# Side-chain swaps in a nanobody modelled against LolA

The starting design was a nanobody (VHH) positioned against the β-strands of LolA, an outer membrane lipoprotein carrier protein from Bacteroidota. All structures and outcomes described here are model predictions, untested by experiment.

Target sequence: MINKISVTTILIFSLVFSLSEVSAQKNAEQLLKTVIDNTKSYKTLEVDFSYRMLNSEAGIDEIKKGSVFMMGDAYKLKMAGQMVVCDAKTVWTYLEDSQEVMVSNVEKSEDAITPSSILTSYYEDFKATFTNDKSNTAKGLKTIELKPNKVKKFVKIQIGINETKQQIVNFSIFDNGGNTFVYDITKMTPNTPMKDADFKFNASEYPGVDVVDMR

Starting design: EVQLQASGGGLVQAGGSLRLSCAASGRFIFPNMMAWFRQAPGKEREFVTAIERDDGSTSYTDSVKGRFTISRDNAKNTVYLEMNSLKPEDTAVYYCATLAYVYGNDGTPLKLKLYWGQGTQVTVSS

Predicted complex (target, then binder):
């Protein structure tokens, strides 16, 4: 009698513990998927951010501001000294200091990391785990570390997430050259009006620009 | 600052082969890709081929596909262009280029810049 009750109680606890353990092991992947699904649900998205580059040899760069505009697979990224425009087929990378625009196909840029690709990728070729980041933890954020399963242009990505809002708050990209690109999202504005023409580069608006076509 | 040294040009008969090299050197080199362009007399500079430094993916303009091969040696910061079955229309100055991050000695923030080598002459006689 007592042994039957004890066995039943153990089985119930074992099932509950098993479900909790499986849920904990998959929480990082599920949270990331949910956040990306939320971000992709918008017809258009405008994201304002601050950013800086850290290099172990060169030190810390000044914090700068930028914006990215997204509509489907199209995006326009504005940063200090550069602008990247993509109409889902062609990528224009404008370099202000040299007055050059590089033109390439999207397929040639598939492995490129951009703020827009960070916000909308499911990271299928990555291992996602929770990690501790002192700054993010102090802000009440979860941090997900993404390590690629195959050789990429970077070592890892770290994403700070507001779990309650299911939104990305910041991210850092650690490249193979010892650079860390740090981004803090300052504003996210969904569903602003945008047109296809907003995602084209018009060389006539940049007198003297040298077109470096790599298509 | 980044410096690109292109070499290996010369005179060759049609159907012949050449191998170009481009070595990158300098401070704060973080190249994303390296590319070859060419400029024939009286013509605009045109893209030939590029290679990504990290994953080795390549692209080629249509007129050189199957004849030209780009390769890399990351330990030497060098890319190579193997040019086979050369034609008189391949006659040009060949330039290498790289997209790299730079950091100025005066504390100028790191910026992405496109750098060009001085070029090497390739002449294909008929």
């Amino acid at each position: 009698m007592i042994n039957k009750i004890s066995v039943t109680t153990i089985l119930i606890f074992s099932l509950v513990f098993s479900l909790s353990e499986v849920s904990a092991q998959k929480n990082a992947e599920q949270l990331l998927k949910t956040v990306i699904d939320n971000t992709k649900s918008y017809k258009t998205l405008e994201v304002d951010f601050s950013y800086r580059m850290l290099n172990s040899e060169a030190g810390i760069d000044e914090i700068k501001k930028g914006s990215v505009f997204m509509m489907g697979d199209a995006y326009k990224l504005k940063m200090a000294g550069q602008m990247v425009v993509c109409d889902a087929k062609t990528v224009w990378t404008y370099l202000e200091d040299s007055q050059e625009v590089m033109v390439s196909n999207v397929e040639k840029s598939e492995d490129a990391i951009t703020p827009s690709s960070i916000l909308t990728s499911y990271y299928e070729d990555f291992k996602a785990t929770f990690t501790n980041d002192k700054s993010n933890t102090a802000k009440g954020l979860k941090t997900i570390e993404l390590k690629p399963n195959k050789v990429k242009k970077f070592v890892k990505i770290q994403i700070g997430i507001n779990e309650t809002k299911q939104q990305i708050v910041n991210f850092s990209i650690f490249d193979n050259g010892g650079n860390t690109f740090v981004y803090d999202i300052t504003k996210m504005t969904p569903n602003t009006p945008m047109k296809d023409a907003d995602f084209k580069f018009n060389a006539s608006e940049y007198p003297g620009v040298d077109v470096v076509d790599m298509r | 600052e980044v410096q690109l040294q292109a070499s290996g040009g010369g005179l060759v008969q049609a159907g012949g082969s050449l191998r170009l090299s481009c070595a990158a050197s300098g401070r704060f080199i973080f190249p994303n890709m390296m590319a070859w362009f060419r400029q024939a007399p009286g013509k605009e500079r045109e893209f030939v081929t590029a290679i990504e430094r990290d994953d080795g993916s390549t692209s080629y303009t249509d007129s050189v596909k199957g004849r030209f091969t780009i390769s890399r040696d990351n330990a030497k910061n060098t890319v190579y262009l193997e040019m086979n079955s050369l034609k008189p229309e391949d006659t040009a100055v060949y330039y290498c280029a790289t997209l790299a991050y730079v950091y100025g000695n005066d504390g100028t923030p790191l910026k992405l810049k496109l750098y060009w080598g001085q070029g090497t002459q390739v002449t294909v006689s008929s």

Numbering is sequential along each chain, and residues belong to the nanobody unless labelled as the target's.

CDR3 stretched from target M53 and A58 to target E100 and M102, with K111 forming a salt bridge to target D97. Framework residues F37, F47 and W116 together covered target V212 and M214, while CDR2 met target K153.

## L114->F

In CDR3, L114 rested against target E100, M102 and V212. Phenylalanine here was predicted to impair binding severely, so the starting design remained the incumbent. No reliable pose emerged; the ring may have been too bulky for this site.

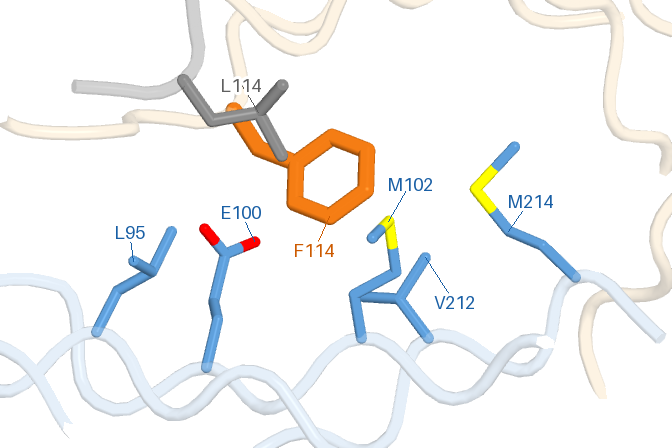
L114->F with target L95, E100, M102, V212 and M214, showing the old side chain in gray, the new in orange and the target in blue. Each close-up shows one of several predicted models, with close polar atoms joined by dashes; the text follows the consensus of the predictions, so the two can differ.

## E52->D

E52 in CDR2 formed a salt bridge with target K153. Shortening it left predicted affinity essentially unchanged, and the incumbent stayed. D52 lost the bridge and approached the like-charged target E107, while Y101 left target M53 and Y103 lost its hydrogen bond to target A58. The bridge therefore appeared dispensable.

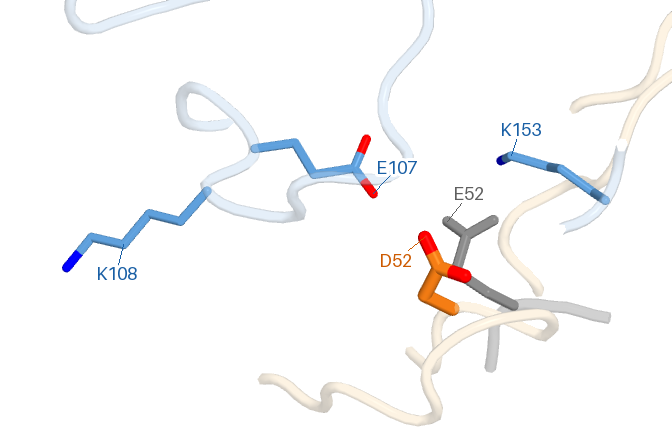
E52->D with target E107, K108 and K153.

## F30->S, A50->I and L99->Y

F30 lay against target N179, A50 grazed target M214, and L99 contacted target M102. This design underperformed in silico and was discarded. I50 and Y99 gained no partners, and S30 had no persistent contact. Lost aromatic packing or unproductive bulk could have been responsible.

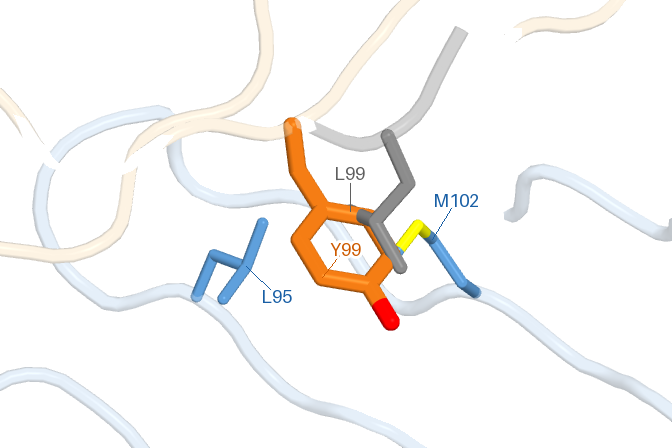
L99->Y with target L95 and M102.

## F30->M, M33->W, Y101->R and L110->V

Beforehand, F30 touched target N179, M33 target M214, Y101 target M53 and F181, and L110 target M53. The modelled interaction held about level, leaving the incumbent in place. W33 added target M102, and V110 added target I60 and a backbone hydrogen bond to target E62. However, M30 and R101 disengaged, and Y103 lost its hydrogen bond, so gains and losses may have cancelled.

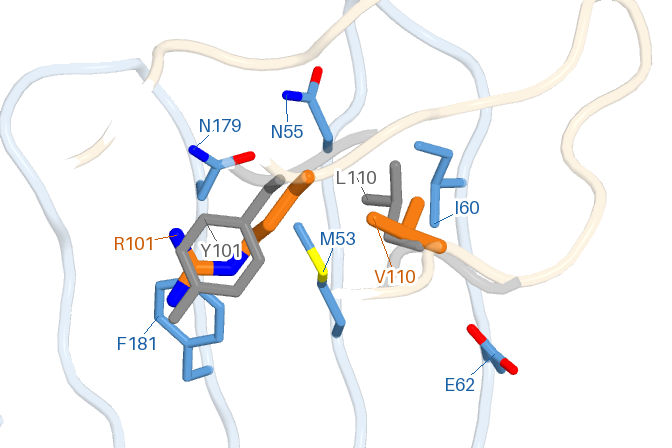
L110->V and Y101->R with target M53, I60, E62 and F181.

## I29->F, T108->K and P109->S

Of these residues, only P109 engaged LolA, at target K64. Together the swaps were predicted to stabilize the complex, and this design became the incumbent. The contacts did not explain why: F29 had no lasting partner, K108 and S109 merely brushed target E62, and Y103 lost its packing against target A58.

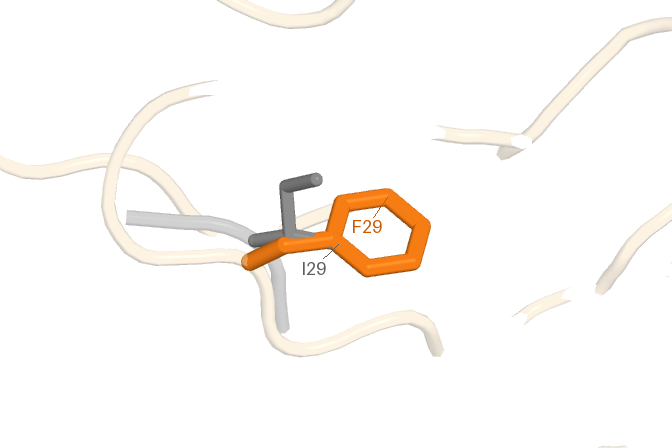
I29->F, with the old binder superimposed on the new pose and no target residue close enough to draw.

## E52->Q

In the new incumbent, E52 no longer touched LolA consistently. Its neutral counterpart, glutamine, was expected to enhance affinity and was carried forward. Q52 also stayed clear, but D54 gained a salt bridge to target K153. Since aspartate had made little difference, removing the negative charge probably mattered, perhaps by easing repulsion within the acidic CDR2.

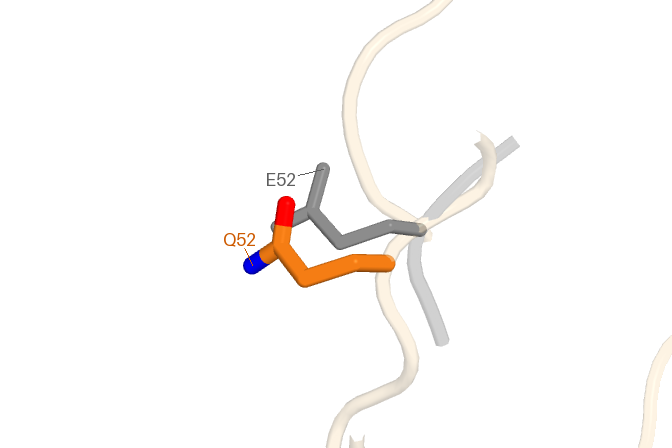
E52->Q, with no target residue within drawing range.

## R53->L, Y101->F and L110->V

R53 had no stable partner, Y101 touched target M53, and L110 lay against target E62 with a backbone hydrogen bond to target K64. The modelled interaction became weaker, and the swaps were dropped. V110 contacted target M53 and hydrogen-bonded to target E62 and K64, but F101 disengaged and F30 left target M53, I60 and N179. Those aromatic losses may have outweighed the gains.

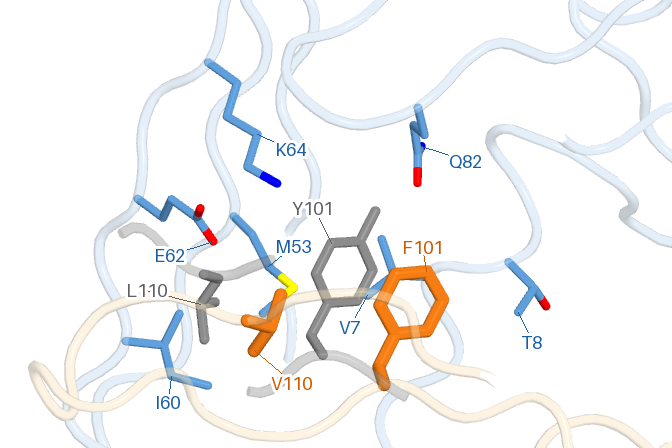
L110->V and Y101->F with target M53, I60, E62 and K64.

## Y101->F, N105->D and L110->V

Y101 again started on target M53 and L110 on target E62 and K64, while N105 lacked a regular contact. This combination was predicted to destabilize the complex greatly and was rejected. Without a dependable pose, no single swap, including the added negative charge, could be blamed.

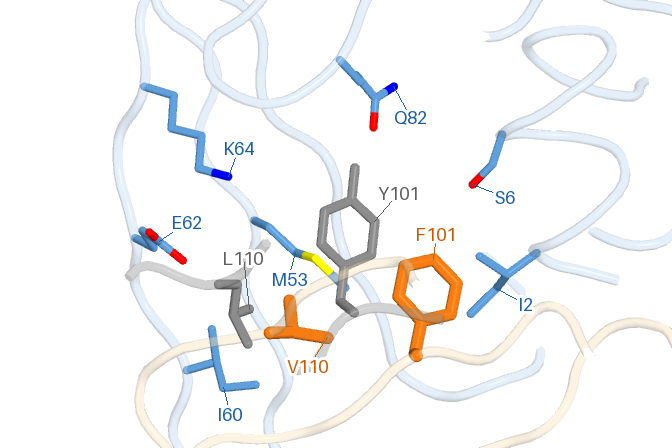
L110->V and Y101->F with target M53, I60, E62, K64 and Q82.

## R53->L

R53, which made no sustained target contact, was next swapped alone. Leucine was expected to reduce affinity, so the incumbent stood. L53 found no partner either, but the pose moved: L110 reached target M53, F29 left target I60, and F30 left both. The penalty was probably indirect, through loosened CDR1 packing.

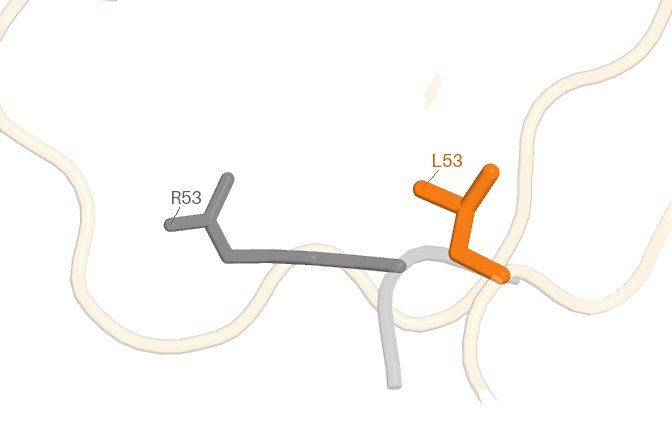
R53->L, with no target residue near enough to show.

## F28->I, N105->D and L110->V

Neither F28 nor N105 engaged LolA, whereas L110 met target E62 and K64. The design roughly matched the incumbent in silico and was not adopted. I28 and D105 remained free, while V110 contacted target M53 and I60 and hydrogen-bonded to target E62. F29, K108 and S109 gained target M53, D61 and E62, respectively, possibly offsetting the packing that F30 lost.

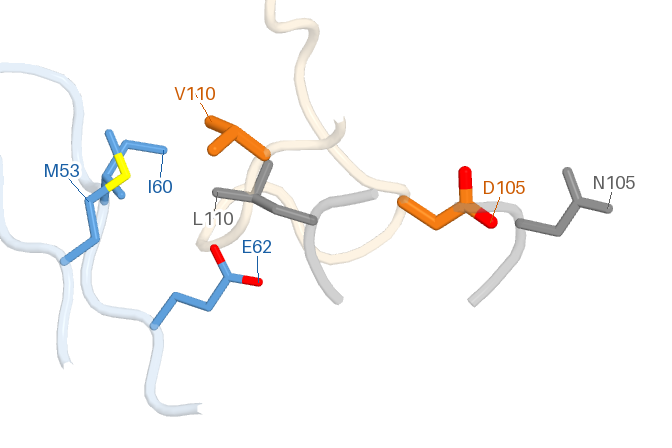
L110->V and N105->D with target M53, I60 and E62.

## F28->I, R53->L, L99->I and L110->V

F28 and R53 lacked steady partners, L99 touched target M102, and L110 held target E62 and K64. Predicted binding improved, making this design the incumbent.

In a shifted pose, I99 spanned target M102 and M214, while I28 and L53 stayed free. V110 covered target M53 and I60 and hydrogen-bonded through its backbone to target E62. K108 paired backbone to backbone with target D61, S109 met target E62, and F29 gained target M53 as F30 withdrew. Much of this had also appeared in the preceding design, and R53->L alone had been unfavorable. The fit of branched I99 against the methionines was thus a plausible contributor, although that swap was not isolated.

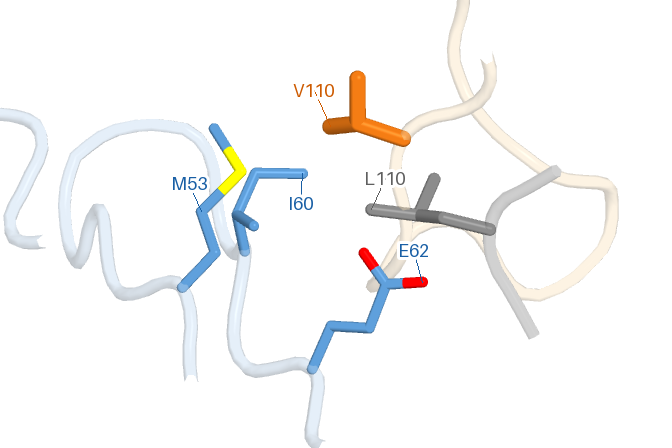
L110->V with target M53, I60 and E62.

## S109->Y

S109 in CDR3 sat against target E62. The tyrosine design underperformed in silico, and serine was retained. Y109 kept the contact, but the pose moved and D54 lost its packing against target K153, suggesting that accommodating the ring disturbed CDR2.

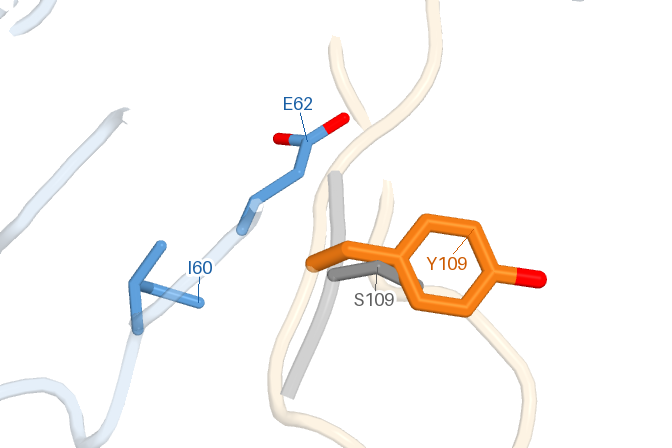
S109->Y with target I60 and E62.

## F29->I, I99->L and K108->S

F29 covered target M53, I60 and N179, I99 bridged target M102 and M214, and K108 bonded to the backbone of target D61. These swaps weakened the modelled interaction and were set aside. As the pose shifted, I29 kept only target I60, L99 kept only target M102, and S108 and S109 lost their contacts. F30 moved onto target M53, N179 and F181, apparently without compensating.

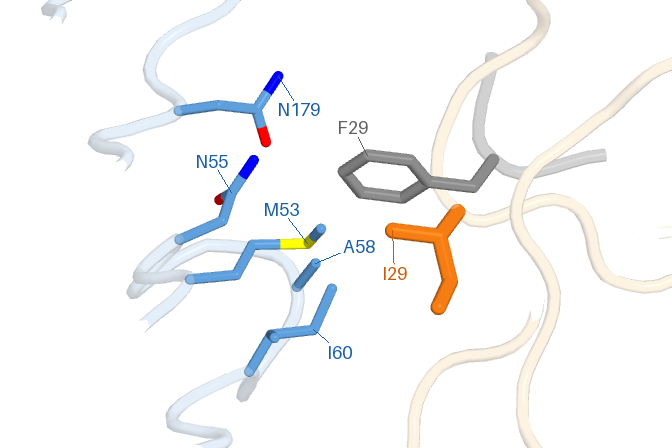
F29->I with target M53, N55, A58, I60 and N179.

## L112->Y

L112 in CDR3 made a hydrophobic contact with target L95. Tyrosine was predicted to impair binding and was not kept. Y112 additionally reached target Q82, and Y103 regained target A58, but I99 lost target M214. The larger, more polar side chain may have traded valuable packing for less useful contacts.

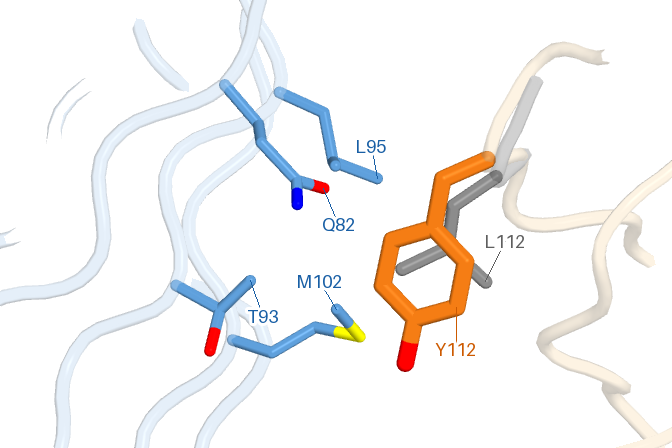
L112->Y with target Q82, T93, L95 and M102.

## F29->I, Y103->F, S109->T and V110->A

F29, Y103 and V110 converged on target I60, with F29 and V110 also covering target M53, while S109 touched target E62. The swaps were expected to reduce affinity sharply, and the incumbent remained. F103 added target A58 and T109 kept its partner, but in the altered pose I29 lost target M53 and N179, and A110 lost target I60. The K108 backbone bond disappeared, and D55 approached the like-charged target D111. Shrinking positions 29 and 110 together plausibly undermined the hydrophobic cluster.

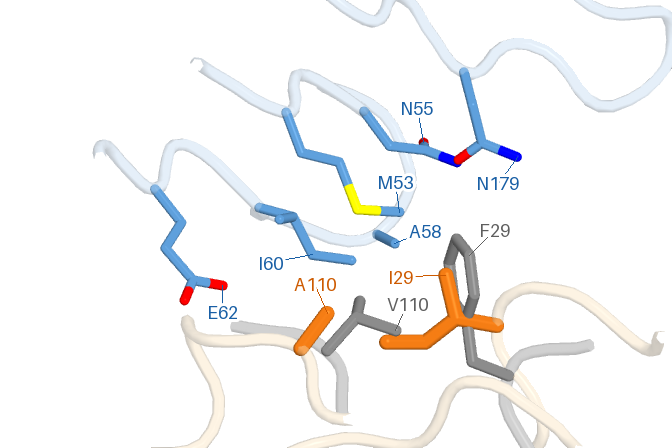
V110->A and F29->I with target M53, I60, E62 and N179.

## The accumulated swaps

The best design carried F28->I, I29->F, E52->Q, R53->L, L99->I, T108->K, P109->S and L110->V. It far outperformed the starting design in silico, with a confidently predicted interface.

Final design: EVQLQASGGGLVQAGGSLRLSCAASGRIFFPNMMAWFRQAPGKEREFVTAIQLDDGSTSYTDSVKGRFTISRDNAKNTVYLEMNSLKPEDTAVYYCATIAYVYGNDGKSVKLKLYWGQGTQVTVSS

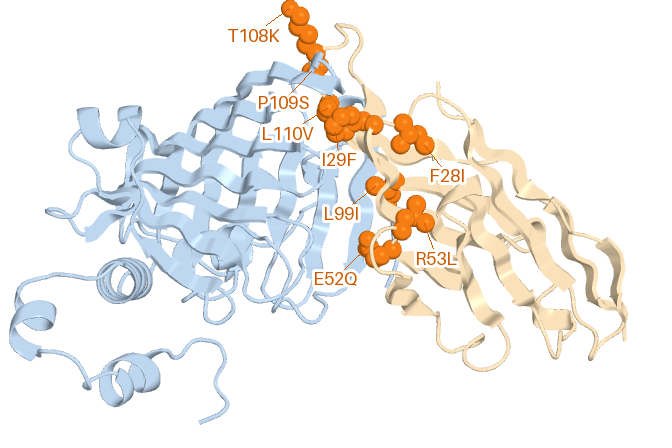
The final complex, with LolA in pale blue, the nanobody in pale orange and the changed side chains as orange spheres.

The predictions favored hydrophobic coverage of two patches. Around target M53 and I60, this meant aromatic F29 and Y103 with branched V110. Around target L95, M102, V212 and M214, it meant aliphatic I99, L112 and L114, supported by M33 and the framework aromatics F37, F47 and W116. Backbone hydrogen bonds tied positions 108 and 110 to target D61 and E62, while R45, D54 and K111 formed salt bridges with target D210, K153 and D97, respectively. Neutral glutamine was preferred at position 52.

The predictions disfavored aromatic swaps at positions 109, 112 and especially 114, as well as designs that shrank F29 or cut V110 to alanine. Because the preferences at positions 29, 99 and 110 came from combined swaps, they supported those residues as a set rather than individually.